Designing a nanobody against a TRASH domain-containing protein

The starting design is a nanobody that sits with all three CDR loops against its target, a TRASH domain-containing protein from Actinomycetes.

Target sequence: MLLIEIAHPEDTLDDNDHQVLSNSIVDLFLAPDGHAEETDQRARTTTHIAFRELRNWRTGHGTPPKDAAPPMILTVTVPEAWRAEAGRTFIGLLRTAVQRLDTARDWKRERGTLWVRVDGVPDGDIGLDGRPATSEDVLDFLTEDFRAAQASGTTTPAPEGKLIDPVCGMTVADRGNAVTIVHNGVRLGFCAHGCRNSYAQRHGIPVPGDDPRSATTPRSSRSSTNTPS

Starting design: QVQLVESGGGVVQPGRSLRLSCAASGFTSRNYTDGWYRQAPGKQRELVASIFSGSGDTNYADSVKGRFTISRDNSKNTMYLQMNSLKPEDTAVYYCARQGFHVALGQDGPIYWGQGTQVTVSS

The predicted pose of the binder on its target:
């Protein structure tokens, strides 16, 4: 789930600005990137973007100027596991969406006027259709239609030299750096450790404990996750 | 097939420059972080510079700030590391890396590494 709220002063963004920003967020967060179509459609269903137009917005300098890029506070609410895994990525993508708006309006944004917050919701505190849910339940919801299509034999077979992630439907390279397990003599590939761990838990497969990585993990504004192998 | 191919390493004298290139192919994700790492003999691999695909935001190790510049050419799917004012301490094998992420599922992908290119700074 991606719950995105965009707060800005009233009368500073019009309907076209809202459309540009929401379309940019959908493009950046939900563009097809190799997942199964069924998984991509579910991700769209669980993504909500809303605007909060607030009266009497003040900064430490008083009332913001109306002839410049307005101050904005963006909040993305996700499962805590997603915040921990990819919170810096969400910040970067939301900044990119605002940059697209500023470019469309020919705005030079003052430093300190754009704030992004990533809120992680603990397991059991997520209400999915009125029921307590974990981050794993959210992943199961996202992947349900693909898994049903796979069980009925209606999915496309993997291309030669590639594997299909049995959880989300993403095509992955069958290379030595792929996230894999062997189950019942079959080599399975996964797009990420989250999908591998979900599959392993569902099938009672032991996954080796995460190791400190043998090389330094990339440092960037998008992620600090250590990748076990 | 996903592939990262480095070029541009070599032997240079202190104070000179090199430009490293990393050509990427076969990747399907639109959202990723590209980076340069280095590993000197007997030391751990360390981040030198990174660039985010979305915003173009960059990050640098303190030891290279002001001397090294990371950039990207999206039309060639190639990232660069311009290394100016090279020092003997910059001698290492330099690796490019890409880490994708699966934003719709809230997950980072695996890190893909290049084969490495040697940079030697000596008189």
């Amino acid at each position: 789930m991606l719950l995105i709220e965009i707060a800005h002063p009233e009368d500073t963004l019009d309907d076209n600005d809202h459309q540009v920003l929401s379309n940019s967020i959908v493009d950046l967060f939900l563009a097809p990137d190799g997942h199964a179509e069924e998984t991509d459609q579910r991700a769209r269903t669980t993504t909500h973007i809303a605007f909060r137009e607030l009266r009497n917005w003040r900064t430490g300098h008083g009332t913001p100027p109306k002839d410049a890029a307005p101050p904005m506070i963006l909040t993305v609410t996700v499962p805590e596991a997603w915040r921990a895994e990819a919170g810096r990525t969400f910040i970067g993508l939301l900044r990119t969406a605002v940059q697209r708006l500023d470019t469309a309006r020919d705005w030079k944004r003052e430093r300190g006027t754009l704030w992004v917050r990533v809120d992680g919701v603990p397991d059991g505190d997520i209400g999915l259709d009125g029921r307590p849910a974990t981050s794993e339940d959210v992943l199961d919801f996202l992947t349900e239609d693909f898994r049903a299509a796979q069980a009925s034999g209606t999915t496309t077979p993997a291309p030669e030299g590639k594997l299909i992630d049995p959880v989300c439907g993403m095509t992955v390279a069958d290379r030595g750096n792929a996230v894999t397990i062997v189950h019942n003599g079959v080599r399975l590939g996964f797009c990420a450790h989250g999908c591998r761990n979900s599959y392993a838990q569902r099938h009672g497969i032991p996954v080796p404990g995460d190791d400190p990585r043998s090389a330094t993990t990339p440092r960037s504004s998008r992620s600090s996750t250590n990748t076990p192998s | 097939q996903v592939q990262l191919v480095e070029s541009g390493g070599g032997v240079v004298q202190p104070g000179r420059s090199l430009r490293l290139s990393c050509a990427a192919s076969g990747f399907t994700s639109r959202n990723y972080t590209d980076g340069w790492y280095r590993q000197a003999p007997g030391k751990q691999r360390e981040l030198v510079a990174s660039i985010f695909s979305g915003s173009g935001d960059t990050n640098y190790a303190d030891s290279v700030k002001g001397r090294f510049t990371i950039s990207r050419d999206n039309s060639k799917n190639t990232m660069y590391l311009q290394m100016n004012s090279l020092k003997p301490e910059d001698t290492a094998v330099y690796y490019c890396a890409r880490q994708g992420f699966h934003v719709a599922l809230g997950q980072d992908g695996p890190i893909y590494w290049g084969q490495g290119t040697q940079v030697t700074v000596s008189s």

Numbering is sequential along each chain, not by an antibody scheme. The binder's CDR1 lies by target Asp27 and Leu28, CDR2 meets the helix bearing target Leu93 and Arg95, and CDR3 reaches target residues including Phe29, Glu85, Leu139 and Cys191. All structures and binding effects here are computed, not measured. Each mutant is made from, and compared with, the working design, the best so far.

Binder Leu105, in CDR3, rests against target His35, Leu139, Leu142 and Cys168. Is there any binding penalty from aspartate in place of Leu105?

Result: Yes, a large predicted penalty. The mutant cannot be placed reliably on the target, so its contacts are unknown. Burying a charge among largely nonpolar neighbours is probably costly. Leucine stays.

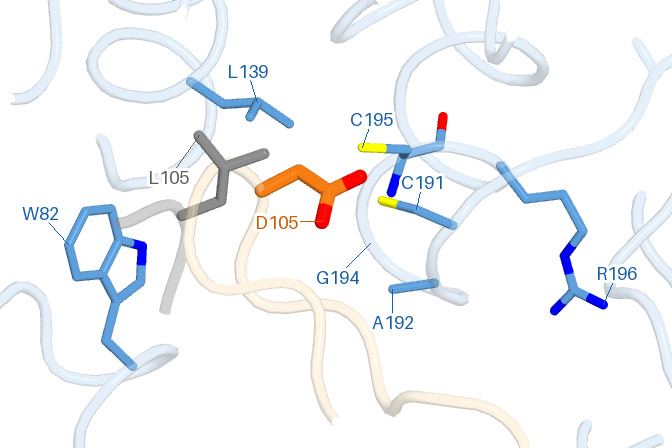
Aspartate (orange) in place of Leu105 (gray), overlaid on the earlier pose, with target Trp82, Leu139 and Cys191 in blue. Throughout, dashed lines are the polar contacts of just the one model drawn; only those that persist from model to model count as bonds in the text.

Binder Asn31, in CDR1, hydrogen-bonds to the backbone of target Leu28. Is valine in place of Asn31 bad news for binding?

Result: No, the prediction is neutral, and asparagine stays. Valine gives up the hydrogen bond and touches target Leu93, perhaps an even trade.

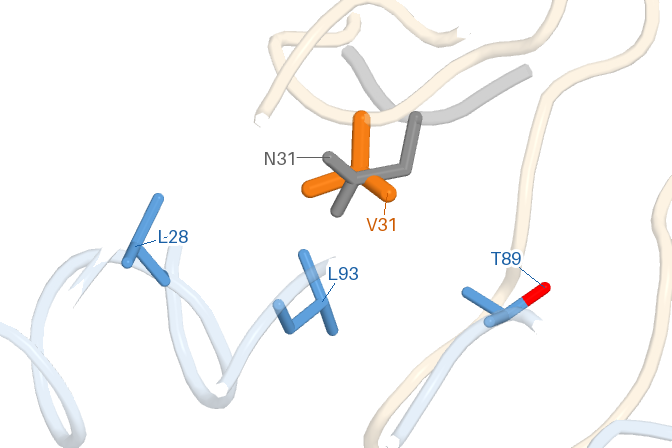
Valine in place of Asn31, with target Leu28, Thr89 and Leu93.

Binder Thr33, in CDR1, lies against target Arg222. How does arginine in place of Thr33 change binding?

Result: It leaves predicted binding about as is. The arginine only grazes target Thr89 and apparently finds no partner for its charge. Threonine stays.

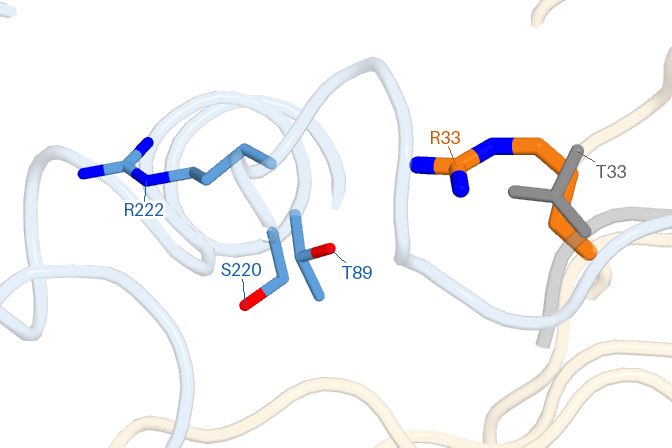
Arginine in place of Thr33, with target Thr89, Ser220 and Arg222.

Binder Asp108, in CDR3, forms a salt bridge with target Arg222 and sits against the like-charged target Glu85, to which its backbone hydrogen-bonds. Does phenylalanine in place of Asp108 carry a penalty?

Result: None; it brings a large predicted bonus and enters the working design. The ring lies against target Glu85, Ala86 and Arg219, while binder Pro110 gains contact with target Val179. Relief of charge repulsion and added packing probably outweigh the lost salt bridge.

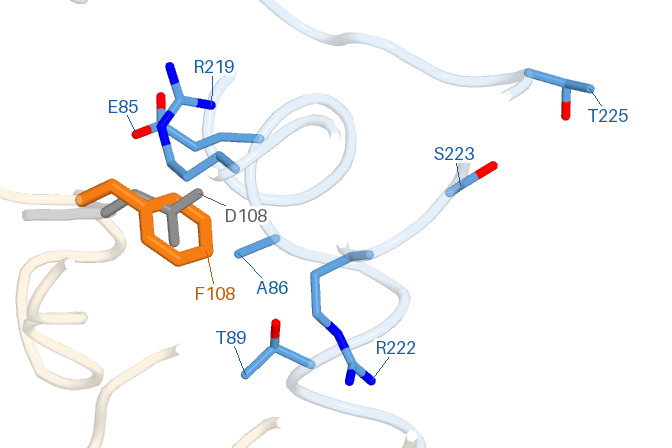
Phenylalanine in place of Asp108, with target Glu85, Ala86, Arg219 and Arg222.

Binder Ala104, in CDR3, only brushes target Phe29, Leu30, Ala43, Trp82 and Leu142. Is lysine in place of Ala104 bad news?

Result: No, good news: predicted binding rises, and the substitution is kept. Lysine forms salt bridges with target Asp33 and Asp40, hydrogen-bonds to the backbone of target Leu30 and Ala31, and rests against target Ala43. It seems to fill spare room and deliver its charge to an acidic patch.

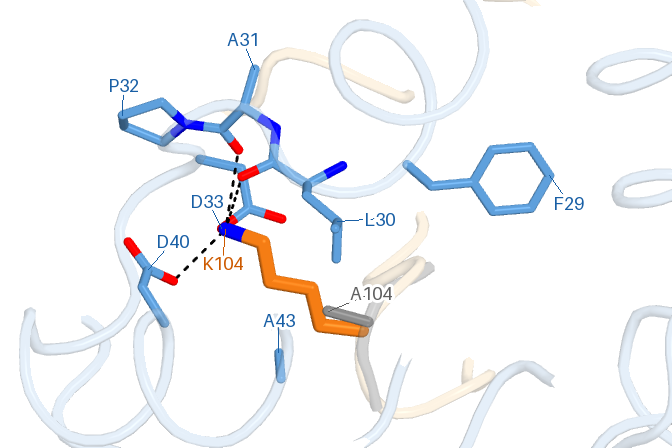
Lysine in place of Ala104, with target Leu30, Ala31, Asp33 and Asp40.

Binder Leu105 now touches target His35, Leu139 and Cys168, and its backbone hydrogen-bonds to target Trp82. What does threonine in place of Leu105 do to binding?

Result: It erodes predicted binding, so leucine stays. Threonine keeps the backbone bond and the contact with target Leu139 but loses the others. Taken with the aspartate mutant, this suggests a site suited to nonpolar bulk.

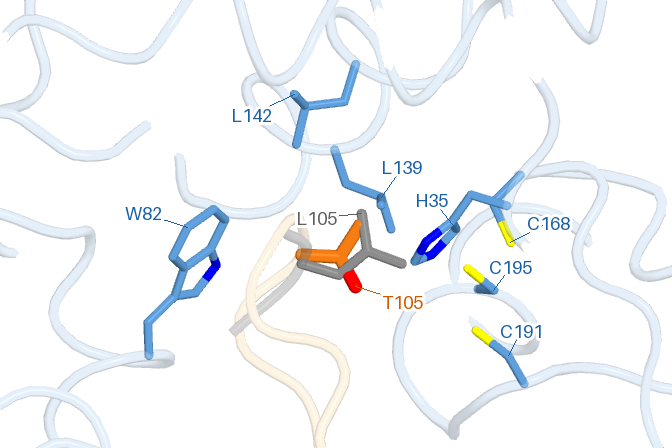
Threonine in place of Leu105, with target His35, Trp82, Leu139 and Cys168.

In the working design, binder Asn31 now only skims target Leu28 and Leu93. Any penalty from tyrosine in place of Asn31?

Result: None; it is a predicted bonus, and is carried forward. Tyrosine settles against both leucines and hydrogen-bonds to the backbone of target Leu28. Its ring probably covers this hydrophobic patch between helices better than the smaller asparagine or valine.

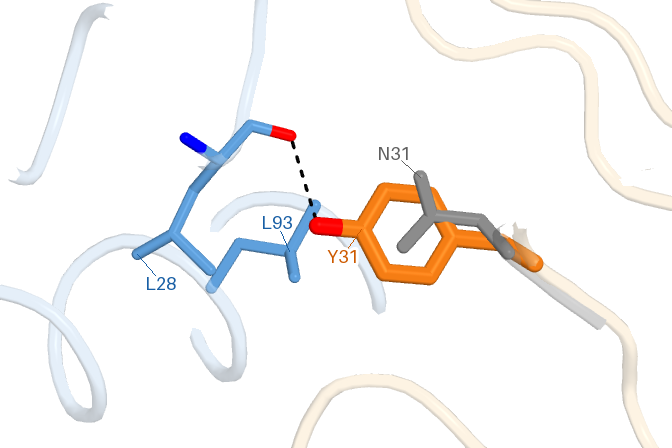
Tyrosine in place of Asn31, with target Leu28 and Leu93.

Binder Asp57, in CDR2, makes a salt bridge with target Arg95. Is arginine in place of Asp57 bad news?

Result: Yes, modelled binding suffers. The bridge disappears, and the new side chain scarcely reaches target Arg88. A positive charge probably suits this basic stretch poorly. Aspartate stays.

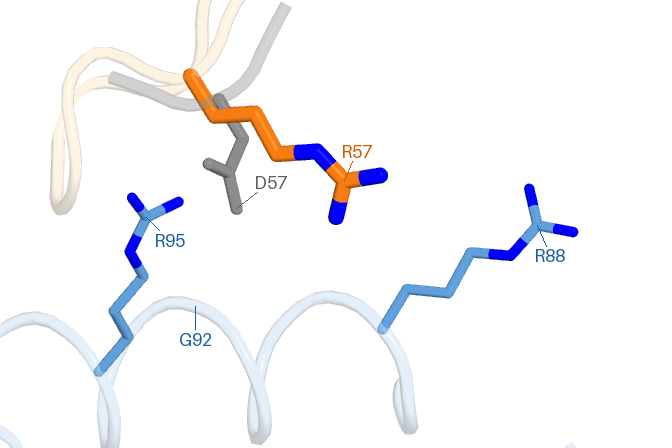
Arginine in place of Asp57, with target Arg88, Gly92 and Arg95.

Binder Tyr31 spans target Leu28 and Leu93. How does alanine in place of Tyr31 change binding?

Result: It sharply erodes predicted binding. Alanine holds no lasting contact with the target, presumably being too short to reach the leucines, and contacts gained elsewhere do not compensate. Tyrosine stays.

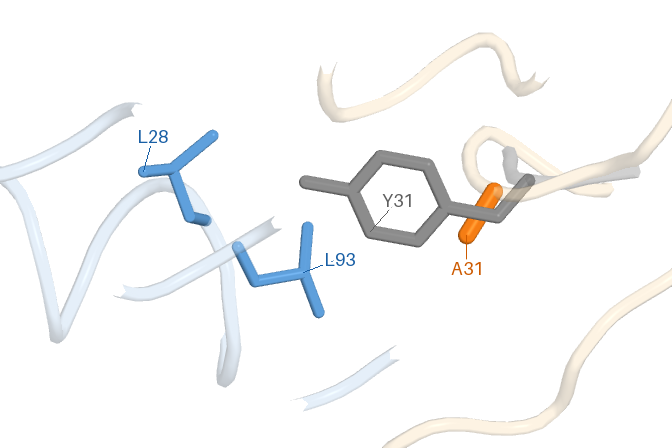
Alanine in place of Tyr31, with target Leu28 and Leu93.

Binder Tyr112, in CDR3, leans on Arg175 in a target loop. Is there a penalty for leucine in place of Tyr112?

Result: None is predicted, and no bonus either. Leucine finds no consistent partner, and binder Val2 and Gly26 lose contacts too, suggesting that this part of the interface contributes little. The working design is unchanged.

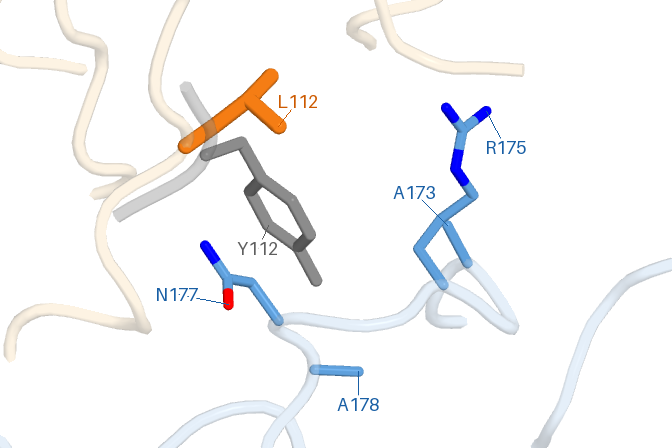
Leucine in place of Tyr112, with target Ala173, Arg175 and Asn177.

Binder Val103, in CDR3, touches target Phe29. Is proline in place of Val103 bad news?

Result: No, expected binding is about the same. Proline also touches target Phe29, so either compact nonpolar residue seems to serve. Valine stays.

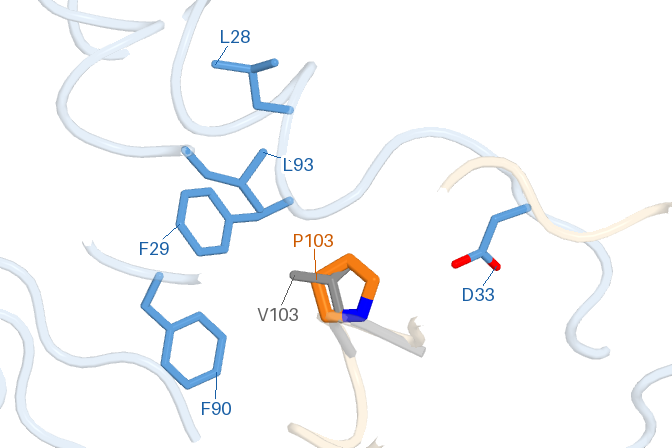
Proline in place of Val103, with target Phe29, Phe90 and Leu93.

Binder Tyr31 combines contact with target Leu28 and Leu93 with a hydrogen bond to the former's backbone. What does glutamate in place of Tyr31 do to binding?

Result: It greatly weakens predicted binding. Glutamate makes only glancing contact with the leucines, probably because a carboxylate prefers water to a hydrophobic surface. Tyrosine stays.

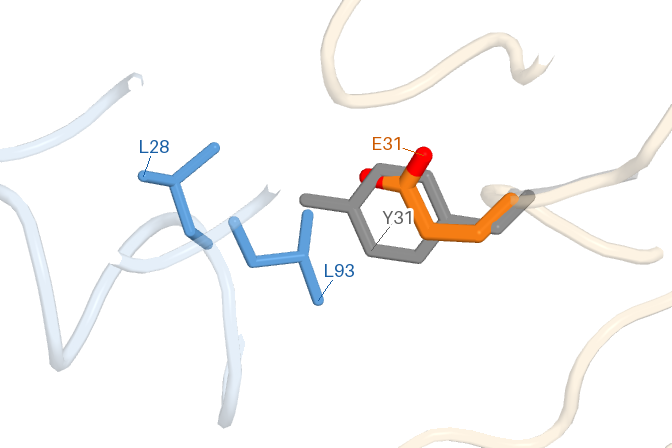
Glutamate in place of Tyr31, with target Leu28 and Leu93.

Binder Ser55, in CDR2, sits against Gly92 in a target helix. Any penalty from leucine in place of Ser55?

Result: Yes, a penalty is predicted, and serine stays. Leucine touches target Gly92 and Leu93, but binder Phe52 loses its contact with that Leu93, and binder Arg30 comes near the like-charged target Arg100. The extra bulk may disturb how neighbouring residues fit.

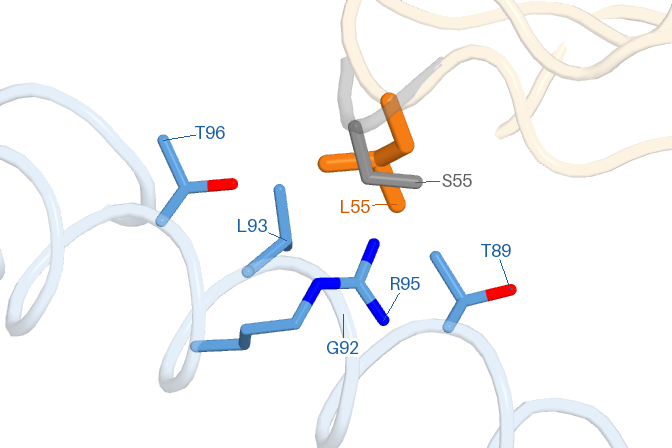
Leucine in place of Ser55, with target Gly92, Leu93 and Thr96.

The ring of binder Tyr31 lies against target Leu28 and Leu93. Is leucine in place of Tyr31 bad news?

Result: No, the predicted effect is neutral, so tyrosine stays. Leucine retains only the contact with target Leu93, and binder Arg30 loses its salt bridge to target Asp27. Hydrophobic bulk therefore seems to matter more here than the ring or its hydrogen bond.

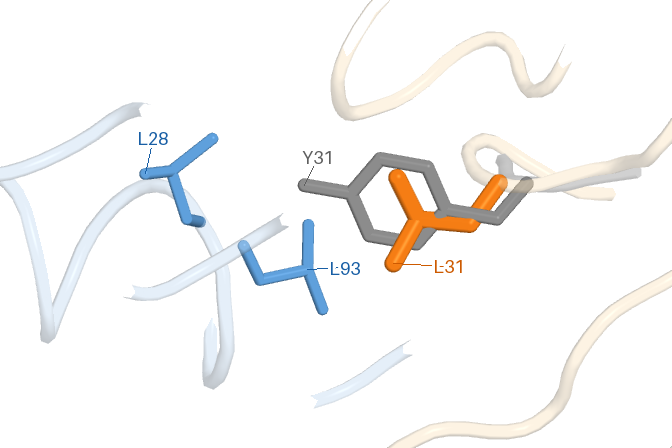
Leucine in place of Tyr31, with target Leu28 and Leu93.

The best design overall carries tyrosine in place of Asn31, lysine in place of Ala104 and phenylalanine in place of Asp108. It is predicted to bind far better than the starting design, and its interface is modelled with confidence.

Final design: QVQLVESGGGVVQPGRSLRLSCAASGFTSRYYTDGWYRQAPGKQRELVASIFSGSGDTNYADSVKGRFTISRDNSKNTMYLQMNSLKPEDTAVYYCARQGFHVKLGQFGPIYWGQGTQVTVSS

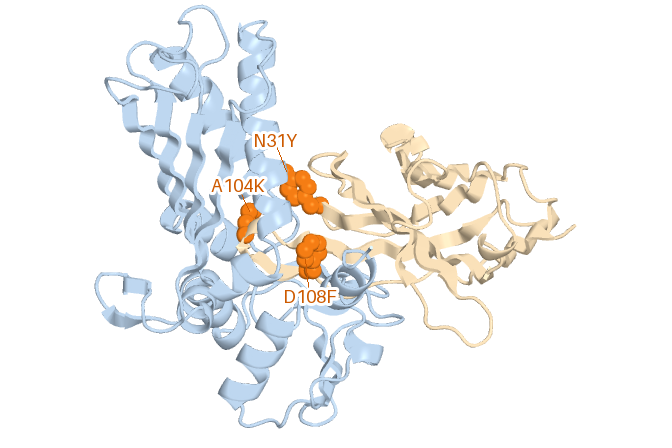
The final complex, with the target pale blue, the binder pale orange, and binder Tyr31, Lys104 and Phe108 as orange spheres.

Against this target, the predictions favor a large hydrophobic side chain, tyrosine or leucine, at binder position 31 beside target Leu93. In CDR3 they favor lysine at 104 for target Asp33 and Asp40, leucine at 105 against target His35, Leu139 and Cys168, and phenylalanine at 108 over target Glu85 and Ala86. In CDR2 they favor a small serine at 55 and aspartate at 57 opposite target Arg95. Binder positions 33, 103 and 112 tolerate the substitutions tried, without gain. The predictions argue against acidic residues at binder positions 31, 105 and 108, shrinking 31 to alanine or 105 to threonine, adding bulk at 55, and reversing the charge at 57.